Antibody mutations against a Klausavirus helix-turn-helix protein

The antibody Fv studied here covers a largely helical surface on a helix-turn-helix DNA binding domain protein from Klausavirus. Basic side chains are prominent there, alongside an acidic patch, exposed nonpolar groups and a glycine-rich loop.

Target sequence: MPKKPVRLIDYNQIARMLKVEVKTVRAWKMRGLMPVPDFEISHSPGWRESTIEPFITHVQRTGKPGGFAKRVA

Starting Fv: VH: EVQLVQSGAEVKKPGESLKISCKGSGYTFTDSWIGWVRQMPGKGLEWMGMIDPDDSLIYYSEKFKVQVTISADKSISTAYLQWSSLKASDTAMYYCARRRRRGPIAFDYWGQGTLVTVSS VL: DIVMTQTPLSLSVTPGQPASISCRSSQSLLLYDGVNVLHWYLQKPGQSPQLLIYEASNRFSGVPDRFSGSGSGTDFTLKISRVEAEDVGVYYCMQTFKRTATFGQGTKVEIK

Here is the predicted structure of the unmutated complex.
């Protein structure tokens, strides 16, 4: 059966979803406020949808990245 | 007061195209998502997808992404659901509902529904 | 997609008696700050769905206090302490934890 490629969410997509600038999302990542990326090539992190969606939902509800606690799987 | 007003009932034949509408008022239209929900006769609710009217970012249910097109025209506070070629199995009630961009992530206000009947 | 499973699918209740509806999700709907992104709707006969409970336990504006929601993670319950004739309809749970939302199958509530 053909295998569907893994789709990753990057900084640009997160910024669009949350209506913030990309530099803001980068700053959140650098401050440790975001989930650990599933993949990273150089300084280009990528998240699976399942990894980033709780963070997106959190920011949509609260308007801020703070207060999001990374869960240990 | 928040209102979503949908276009009127439609009676169509298989193969015809159709575009139904959902007009929002009483709030800033671009501050909320608009979702579409199907209810086949005698059946439950099925989420079809939603659109951010501000930049037309769309999320489809996997089941519906090749069957319908969701769009919006923010200049007239209106979202659309359309088919290029209707089938009899598209006979259903269709609702729009809004979800705020900030605050509780729930579809809180719903349109009155648009009945689409597709028959020979 | 997250699968939402309701039980029972149909419920016949004597007026003034309590009713309880269960909703289970195929994965946790709990955010790290303790909020469960699970909502309850009522669709009365011939009407659009209306929001009853949002985020598992919060009553929406205008909803009578005989409606209450509870649960966390994957198991949720809607309770009606004393069912009235106006409560007849189909109750749905819905998750918006993911951007691709899903409904439960619905629970039809009737009065005996």
């Amino acid at each position: 059966m053909p295998k569907k490629p893994v789709r990753l969410i990057d900084y640009n997509q997160i910024a669009r979803m949350l209506k913030v600038e990309v530099k803001t999302v980068r700053a959140w990542k650098m401050r440790g406020l975001m989930p650990v990326p599933d993949f990273e090539i150089s300084h280009s992190p990528g998240w699976r949808e399942s990894t980033i969606e709780p963070f997106i939902t959190h920011v949509q509800r609260t308007g801020k990245p703070g207060g999001f606690a990374k869960r240990v799987a | 007061e928040v209102q979503l007003v949908q276009s009127g009932a439609e009676v169509k034949k298989p193969g015809e195209s159709l575009k139904i509408s959902c007009k929002g008022s009483g709030y800033t239209f671009t501050d909320s998502w608009i979702g579409w929900v199907r209810q086949m006769p005698g059946k439950g609710l099925e989420w079809m997808g939603m659109i951010d009217p501000d930049d037309s970012l769309i999320y489809y249910s996997e089941k519906f992404k090749v069957q319908v097109t969701i769009s919006a025209d923010k200049s007239i506070s209106t979202a659309y659901l359309q088919w290029s070629s209707l089938k009899a199995s598209d006979t259903a009630m269709y609702y729009c509902a809004r979800r705020r961009r900030r605050g509780p992530i729930a579809f809180d206000y719903w349109g009155q529904g648009t009945l689409v009947t597709v028959s020979s | 997609d997250i699968v939402m499973t309701q039980t029972p699918l149909s419920l016949s209740v004597t007026p003034g008696q309590p009713a309880s509806i269960s909703c289970r999700s195929s994965q946790s709907l709990l955010l790290y700050d303790g909020v469960n992104v699970l909502h309850w709707y009522l669709q009365k006969p011939g009407q659009s769905p209306q929001l009853l409970i949002y985020e598992a336990s919060n009553r929406f504006s205008g909803v009578p206090d005989r409606f209450s929601g509870s649960g966390s993670g994957t198991d949720f319950t809607l309770k009606i302490s004393r069912v009235e004739a106006e409560d007849v309809g189909v109750y749905y749970c819905m998750q918006t934890f993911k951007r691709t939302a899903t409904f439960g199958q619905g629970t039809k509530v009737e009065i005996k």

Binder residues are marked HC (heavy chain) or LC (light chain), and unmarked residues belong to the target. Numbering is sequential along each chain. All structures and mutation effects come from computational prediction of the interface, not from measurement. Each round mutates the baseline, the best design so far, which is initially the starting Fv.

1. HC Asp52Phe with HC Gly103Pro is expected to reduce affinity and is dropped. In the baseline, HC Asp52 forms a salt bridge with Lys19, and HC Gly103 in CDR-H3 shares a backbone hydrogen bond with Arg61. The variant cannot be placed reliably on the target. Phenylalanine removes a charge, while proline restricts the backbone and lacks an amide hydrogen, so either could be responsible.

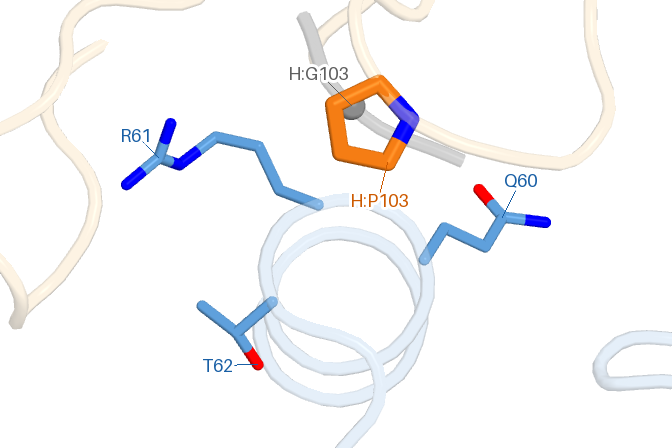
HC Gly103Pro, with the old residue gray, the new one orange, and target Gln60, Arg61 and Thr62 blue. Here and below, any dashes link polar atoms that lie close in one sampled model; some don't hold up in repeat predictions, and the text doesn't count them.

2. LC Asp33Tyr and LC Val35Tyr together score below the baseline, which stays. Both original CDR-L1 residues engage Arg61, the aspartate by a salt bridge and the valine by packing. No dependable binding geometry emerges, but the tyrosines remove a negative charge and may crowd the arginine.

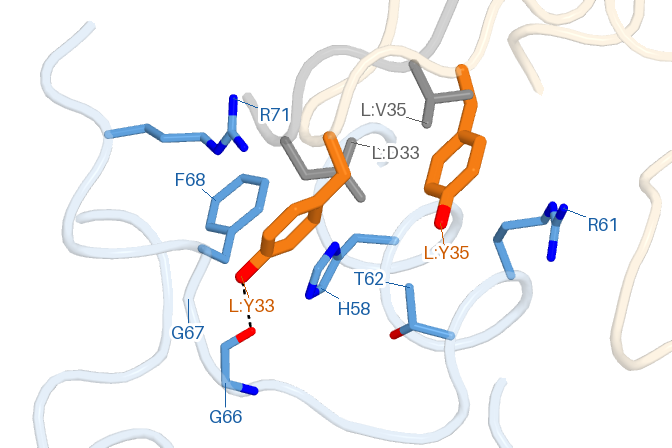
LC Asp33Tyr and LC Val35Tyr, with target residues including His58, Arg61, Thr62 and Phe68.

3. With HC Arg101Leu, LC Asp33Glu, LC Ala56Asp and LC Arg99Gly, predicted affinity is lower, and the set is discarded. Originally HC Arg101 lies against Lys19, LC Asp33 pairs with Arg61, and LC Ala56 has no consistent partner. LC Arg99 rests on Met17 and Glu53 and forms salt bridges with Glu49 and Glu53. Losing that side chain is a plausible cost, although the new contacts are uncertain and no mutation is isolated.

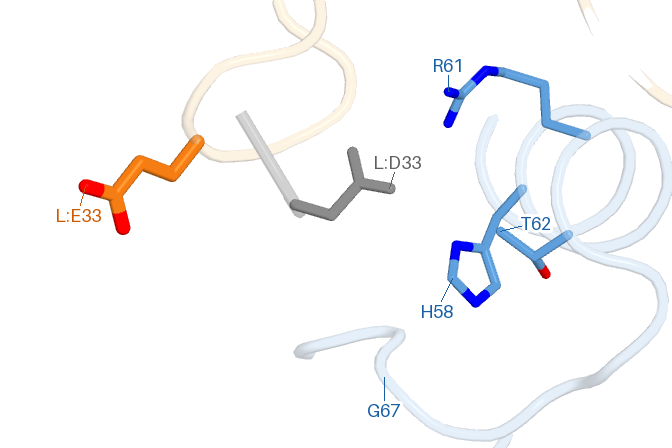
LC Asp33Glu overlaid on the earlier pose, with target His58, Arg61, Thr62 and Gly67.

4. HC Asp55Glu, HC Ser56Leu, HC Arg101Ser and LC Phe97Trp leave predicted binding about unchanged and are not kept. HC Glu55 retains the bonds to Arg16 but loses the salt bridge to Lys19, and HC Leu56 gives up a faint contact with Arg16. HC Ser101 replaces a like-charge encounter with Lys19 by a hydrogen bond, and HC Thr30 gains a backbone hydrogen bond there. LC Trp97 preserves the contacts with Pro54 and Thr57. Gains and losses around Lys19 may cancel.

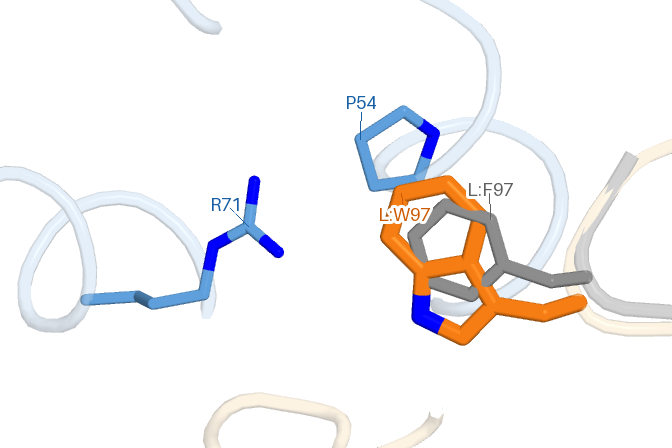
LC Phe97Trp with target Pro54 and Arg71.

5. HC Leu57Tyr plus HC Gly103Leu reduces predicted binding, so the baseline stands. HC Leu57 normally lies against Arg16 and Met17, while HC Gly103 bonds to the Arg61 backbone. Either larger side chain might fit poorly, but the modelled complex is too uncertain to tell.

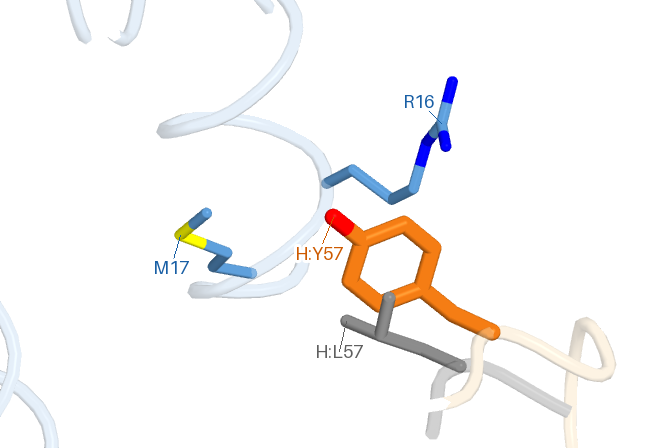
HC Leu57Tyr with target Arg16 and Met17.

6. HC Gly103Ser alone scores about level with the baseline and is not adopted. Serine keeps the backbone bond to Arg61 and adds packing against it, while LC Val37 comes to rest on Thr57. Glycine thus appears replaceable here, though the added contacts bring no evident benefit.

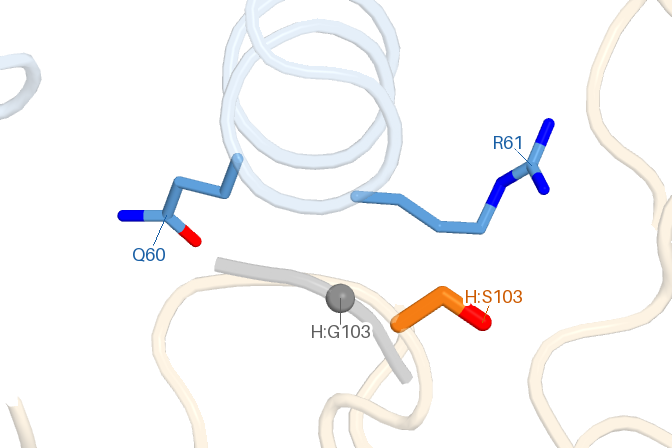
HC Gly103Ser with target Gln60 and Arg61.

7. For HC Trp33Leu, HC Arg99Gln, HC Arg101Asn and LC Phe97Ile, predicted affinity is similar, and the baseline remains. HC position 33 still only grazes Gln60, and HC Gln99 loses the hydrogen bond to it, although LC Arg99 supplies one. LC Ile97 keeps the Thr57 backbone bond but leaves Pro54. Salt bridges from HC Asp55 to Lys19 and LC Arg99 to Glu53 disappear, as does LC Arg99 packing on Met17. Removing the HC Arg101 charge beside Lys19 may compensate.

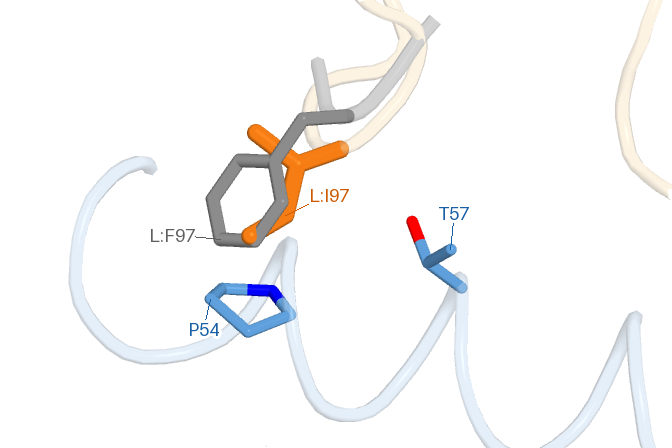
LC Phe97Ile with target Pro54 and Thr57.

8. LC Tyr32Glu is expected to leave affinity much as it is, and is set aside. Tyrosine lies against Phe68, Ala69 and Arg71. Glutamate loses Phe68 but adds a salt bridge to Arg71, apparently an even trade.

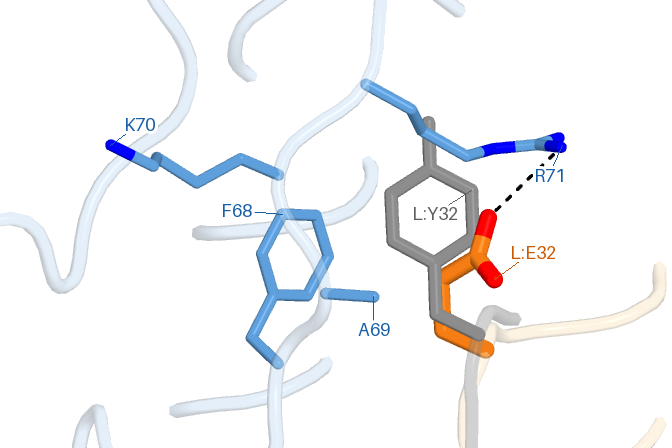
LC Tyr32Glu with target Phe68, Ala69, Lys70 and Arg71.

9. HC Gly103Asp with LC Glu55Asp scores close to the baseline, which is retained. HC Asp103 keeps the backbone bond and adds packing and a salt bridge with Arg61. The shorter LC Asp55 still pairs with that arginine. Another acid may add little on this side of Arg61.

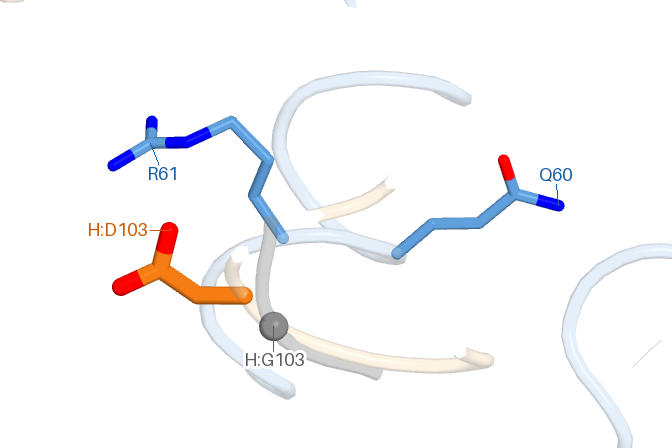
HC Gly103Asp with target Gln60 and Arg61.

10. After LC Tyr32Phe and LC Arg99Lys, predicted binding is essentially unchanged, and neither is kept. LC Phe32 stays on Phe68 and Arg71, exchanging Ala69 packing for a backbone hydrogen bond to Arg71. LC Lys99 still pairs with Glu49, but leaves Met17 and holds Glu53 only through a backbone bond. HC Ile105 also loses its packing on Arg61. These conservative replacements seem tolerated.

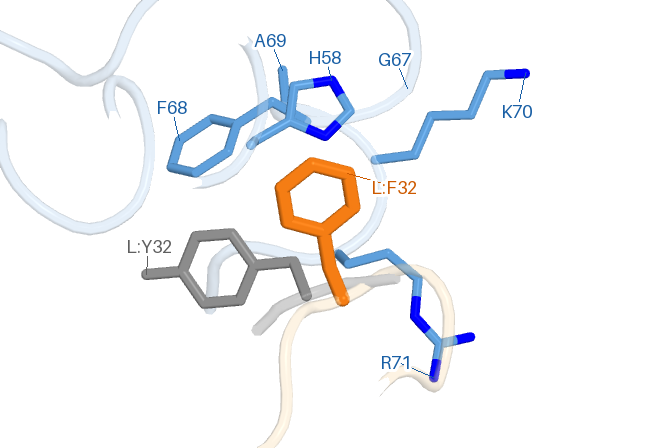
LC Tyr32Phe with target residues including Phe68, Ala69 and Arg71.

11. LC Lys98Phe makes no clear difference to predicted affinity and is not carried forward. Lysine lies against Glu53, whereas phenylalanine reaches nonpolar Met17 and Ile56 and makes a backbone bond to Thr57. LC Arg99 gains packing on Glu49. However, LC Phe97 loses Pro54 and Thr57, and HC Gly103 loses its Arg61 bond, which may offset the gains.

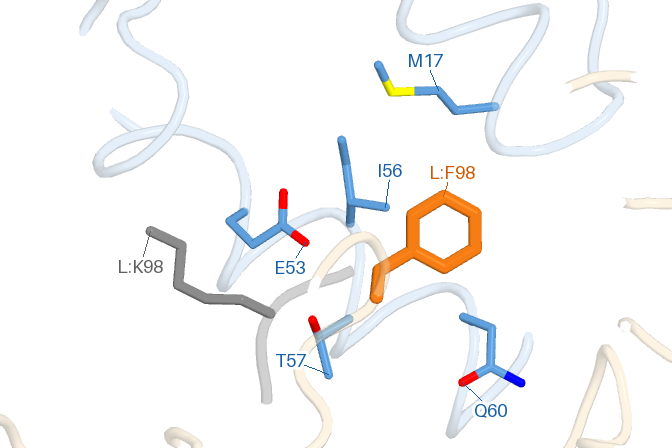
LC Lys98Phe, the old binder overlaid on the new pose, with target residues including Met17, Glu53 and Ile56.

12. LC Tyr32Asn and LC Glu55Arg lower predicted affinity and are rejected. They remove the ring that meets Phe68, Ala69 and Arg71, and turn an acidic partner of Arg61 positive. Repulsion is a reasonable inference, though there is no trustworthy structure to confirm it.

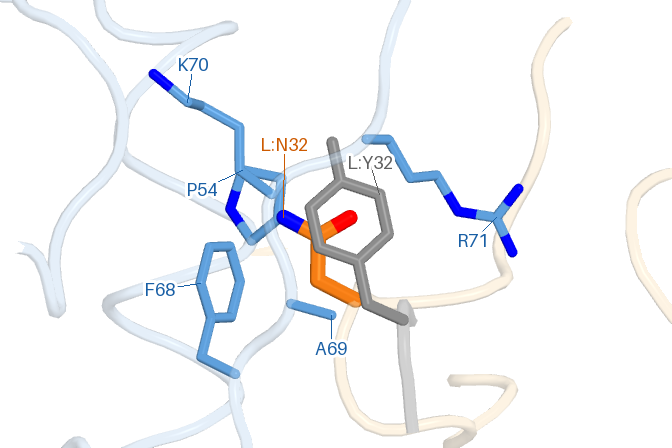
LC Tyr32Asn overlaid on the earlier pose, with target residues including Phe68, Ala69 and Arg71.

13. LC Tyr32Pro, LC Phe97Tyr, LC Lys98Thr and LC Arg99Leu score above the baseline and are all carried forward. Proline keeps packing on Phe68 and Arg71, tyrosine preserves the Pro54 and Thr57 contacts, and threonine only brushes Glu53. Leucine gives up the salt bridges and Met17, meeting Glu53 through packing and a backbone hydrogen bond. Elsewhere, LC Leu31 loosens from Thr57, and HC Lys65 approaches the similarly charged Arg7. These contacts do not readily explain the gain.

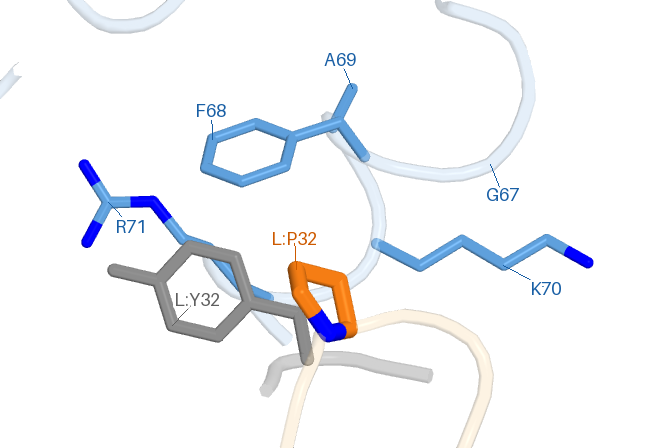
LC Tyr32Pro with target residues including Gly67, Phe68 and Arg71.

14. With HC Ile105Leu and LC Thr96Asn, predicted binding is improved, giving a new baseline. HC Ile105 sits on Thr57 and Gln60, whereas leucine sits on Thr57 and Arg61. LC position 96 remains marginal at Thr57. HC Arg102 gains packing on Gly63, while HC Gly103 loses a backbone bond it has in the baseline with Gln60. Leucine's branching may suit this helix better, but the mutations are not tested separately.

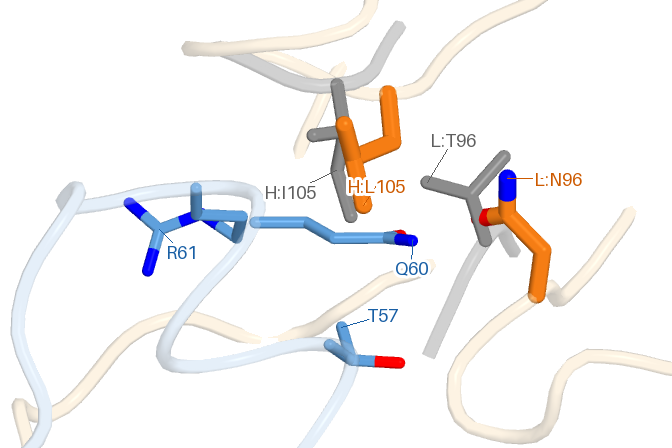
HC Ile105Leu and LC Thr96Asn with target Thr57, Gln60 and Arg61.

15. LC Leu31Asp is expected to enhance affinity and is kept. Leucine only skims Pro54, Thr57 and Arg61. Aspartate hydrogen-bonds to His58, forms a salt bridge with Arg61 and packs against both, so a short acid probably suits this polar, basic spot. Packing also appears between HC Trp33 and Met17, HC Asp54 and Lys19, and HC Tyr59 and Glu53.

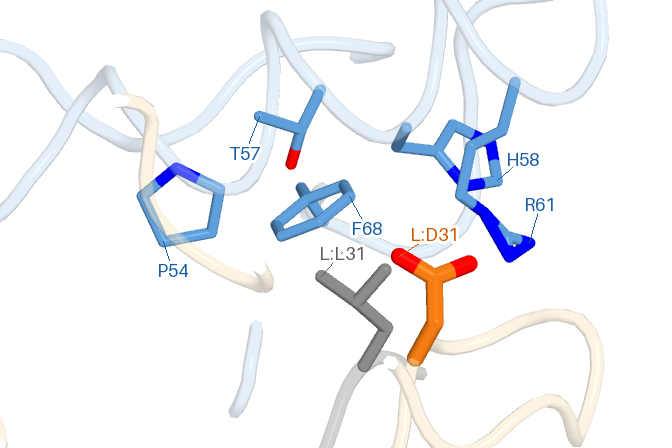
LC Leu31Asp with target residues including Pro54, Thr57, His58 and Arg61.

The best design combines the mutations of rounds 13, 14 and 15. Its predicted binding is far better than that of the starting Fv, with moderate confidence in the modelled interface.

Final Fv: VH: EVQLVQSGAEVKKPGESLKISCKGSGYTFTDSWIGWVRQMPGKGLEWMGMIDPDDSLIYYSEKFKVQVTISADKSISTAYLQWSSLKASDTAMYYCARRRRRGPLAFDYWGQGTLVTVSS VL: DIVMTQTPLSLSVTPGQPASISCRSSQSLLDPDGVNVLHWYLQKPGQSPQLLIYEASNRFSGVPDRFSGSGSGTDFTLKISRVEAEDVGVYYCMQNYTLTATFGQGTKVEIK

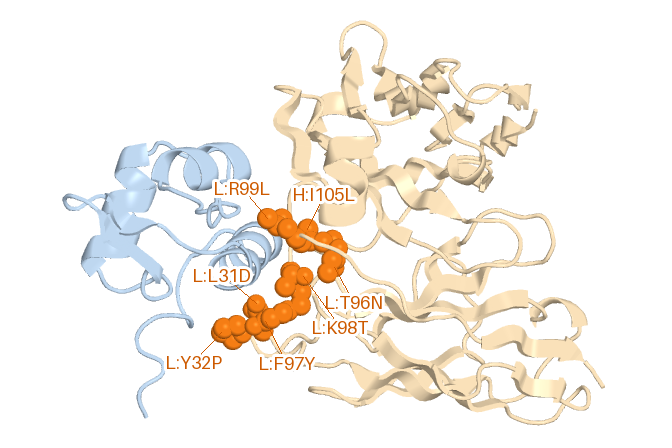
The whole final complex, with the target pale blue, the binder pale orange and side chains that differ from the start as orange spheres.

For this target, the predictions favor acids facing its basic residues: HC Asp52, HC Asp54 and HC Asp55 around Lys19 and Arg16, and LC Asp31 and LC Asp33 at Arg61. Only LC Asp31 shows a benefit in isolation. Aliphatic side chains supply much of the packing, with HC Leu57 on Arg16 and Met17, HC Leu105 along Thr57, Gln60 and Arg61, LC Val35 on Arg61, and LC Leu99 among Met17, Glu53, Ile56 and Thr57 in the final model. LC Tyr97 covers Pro54, and LC position 32 accepts varied chemistry. Salt bridges to Glu49 and Glu53 appear dispensable.

The cautions are less certain because they come from combined mutations. The predictions favor keeping glycine, serine or aspartate at HC position 103 rather than proline or leucine, retaining a side chain at LC position 99, and avoiding aromatic replacements at HC positions 52 and 57 or LC positions 33 and 35, as well as positive charge beside Arg61.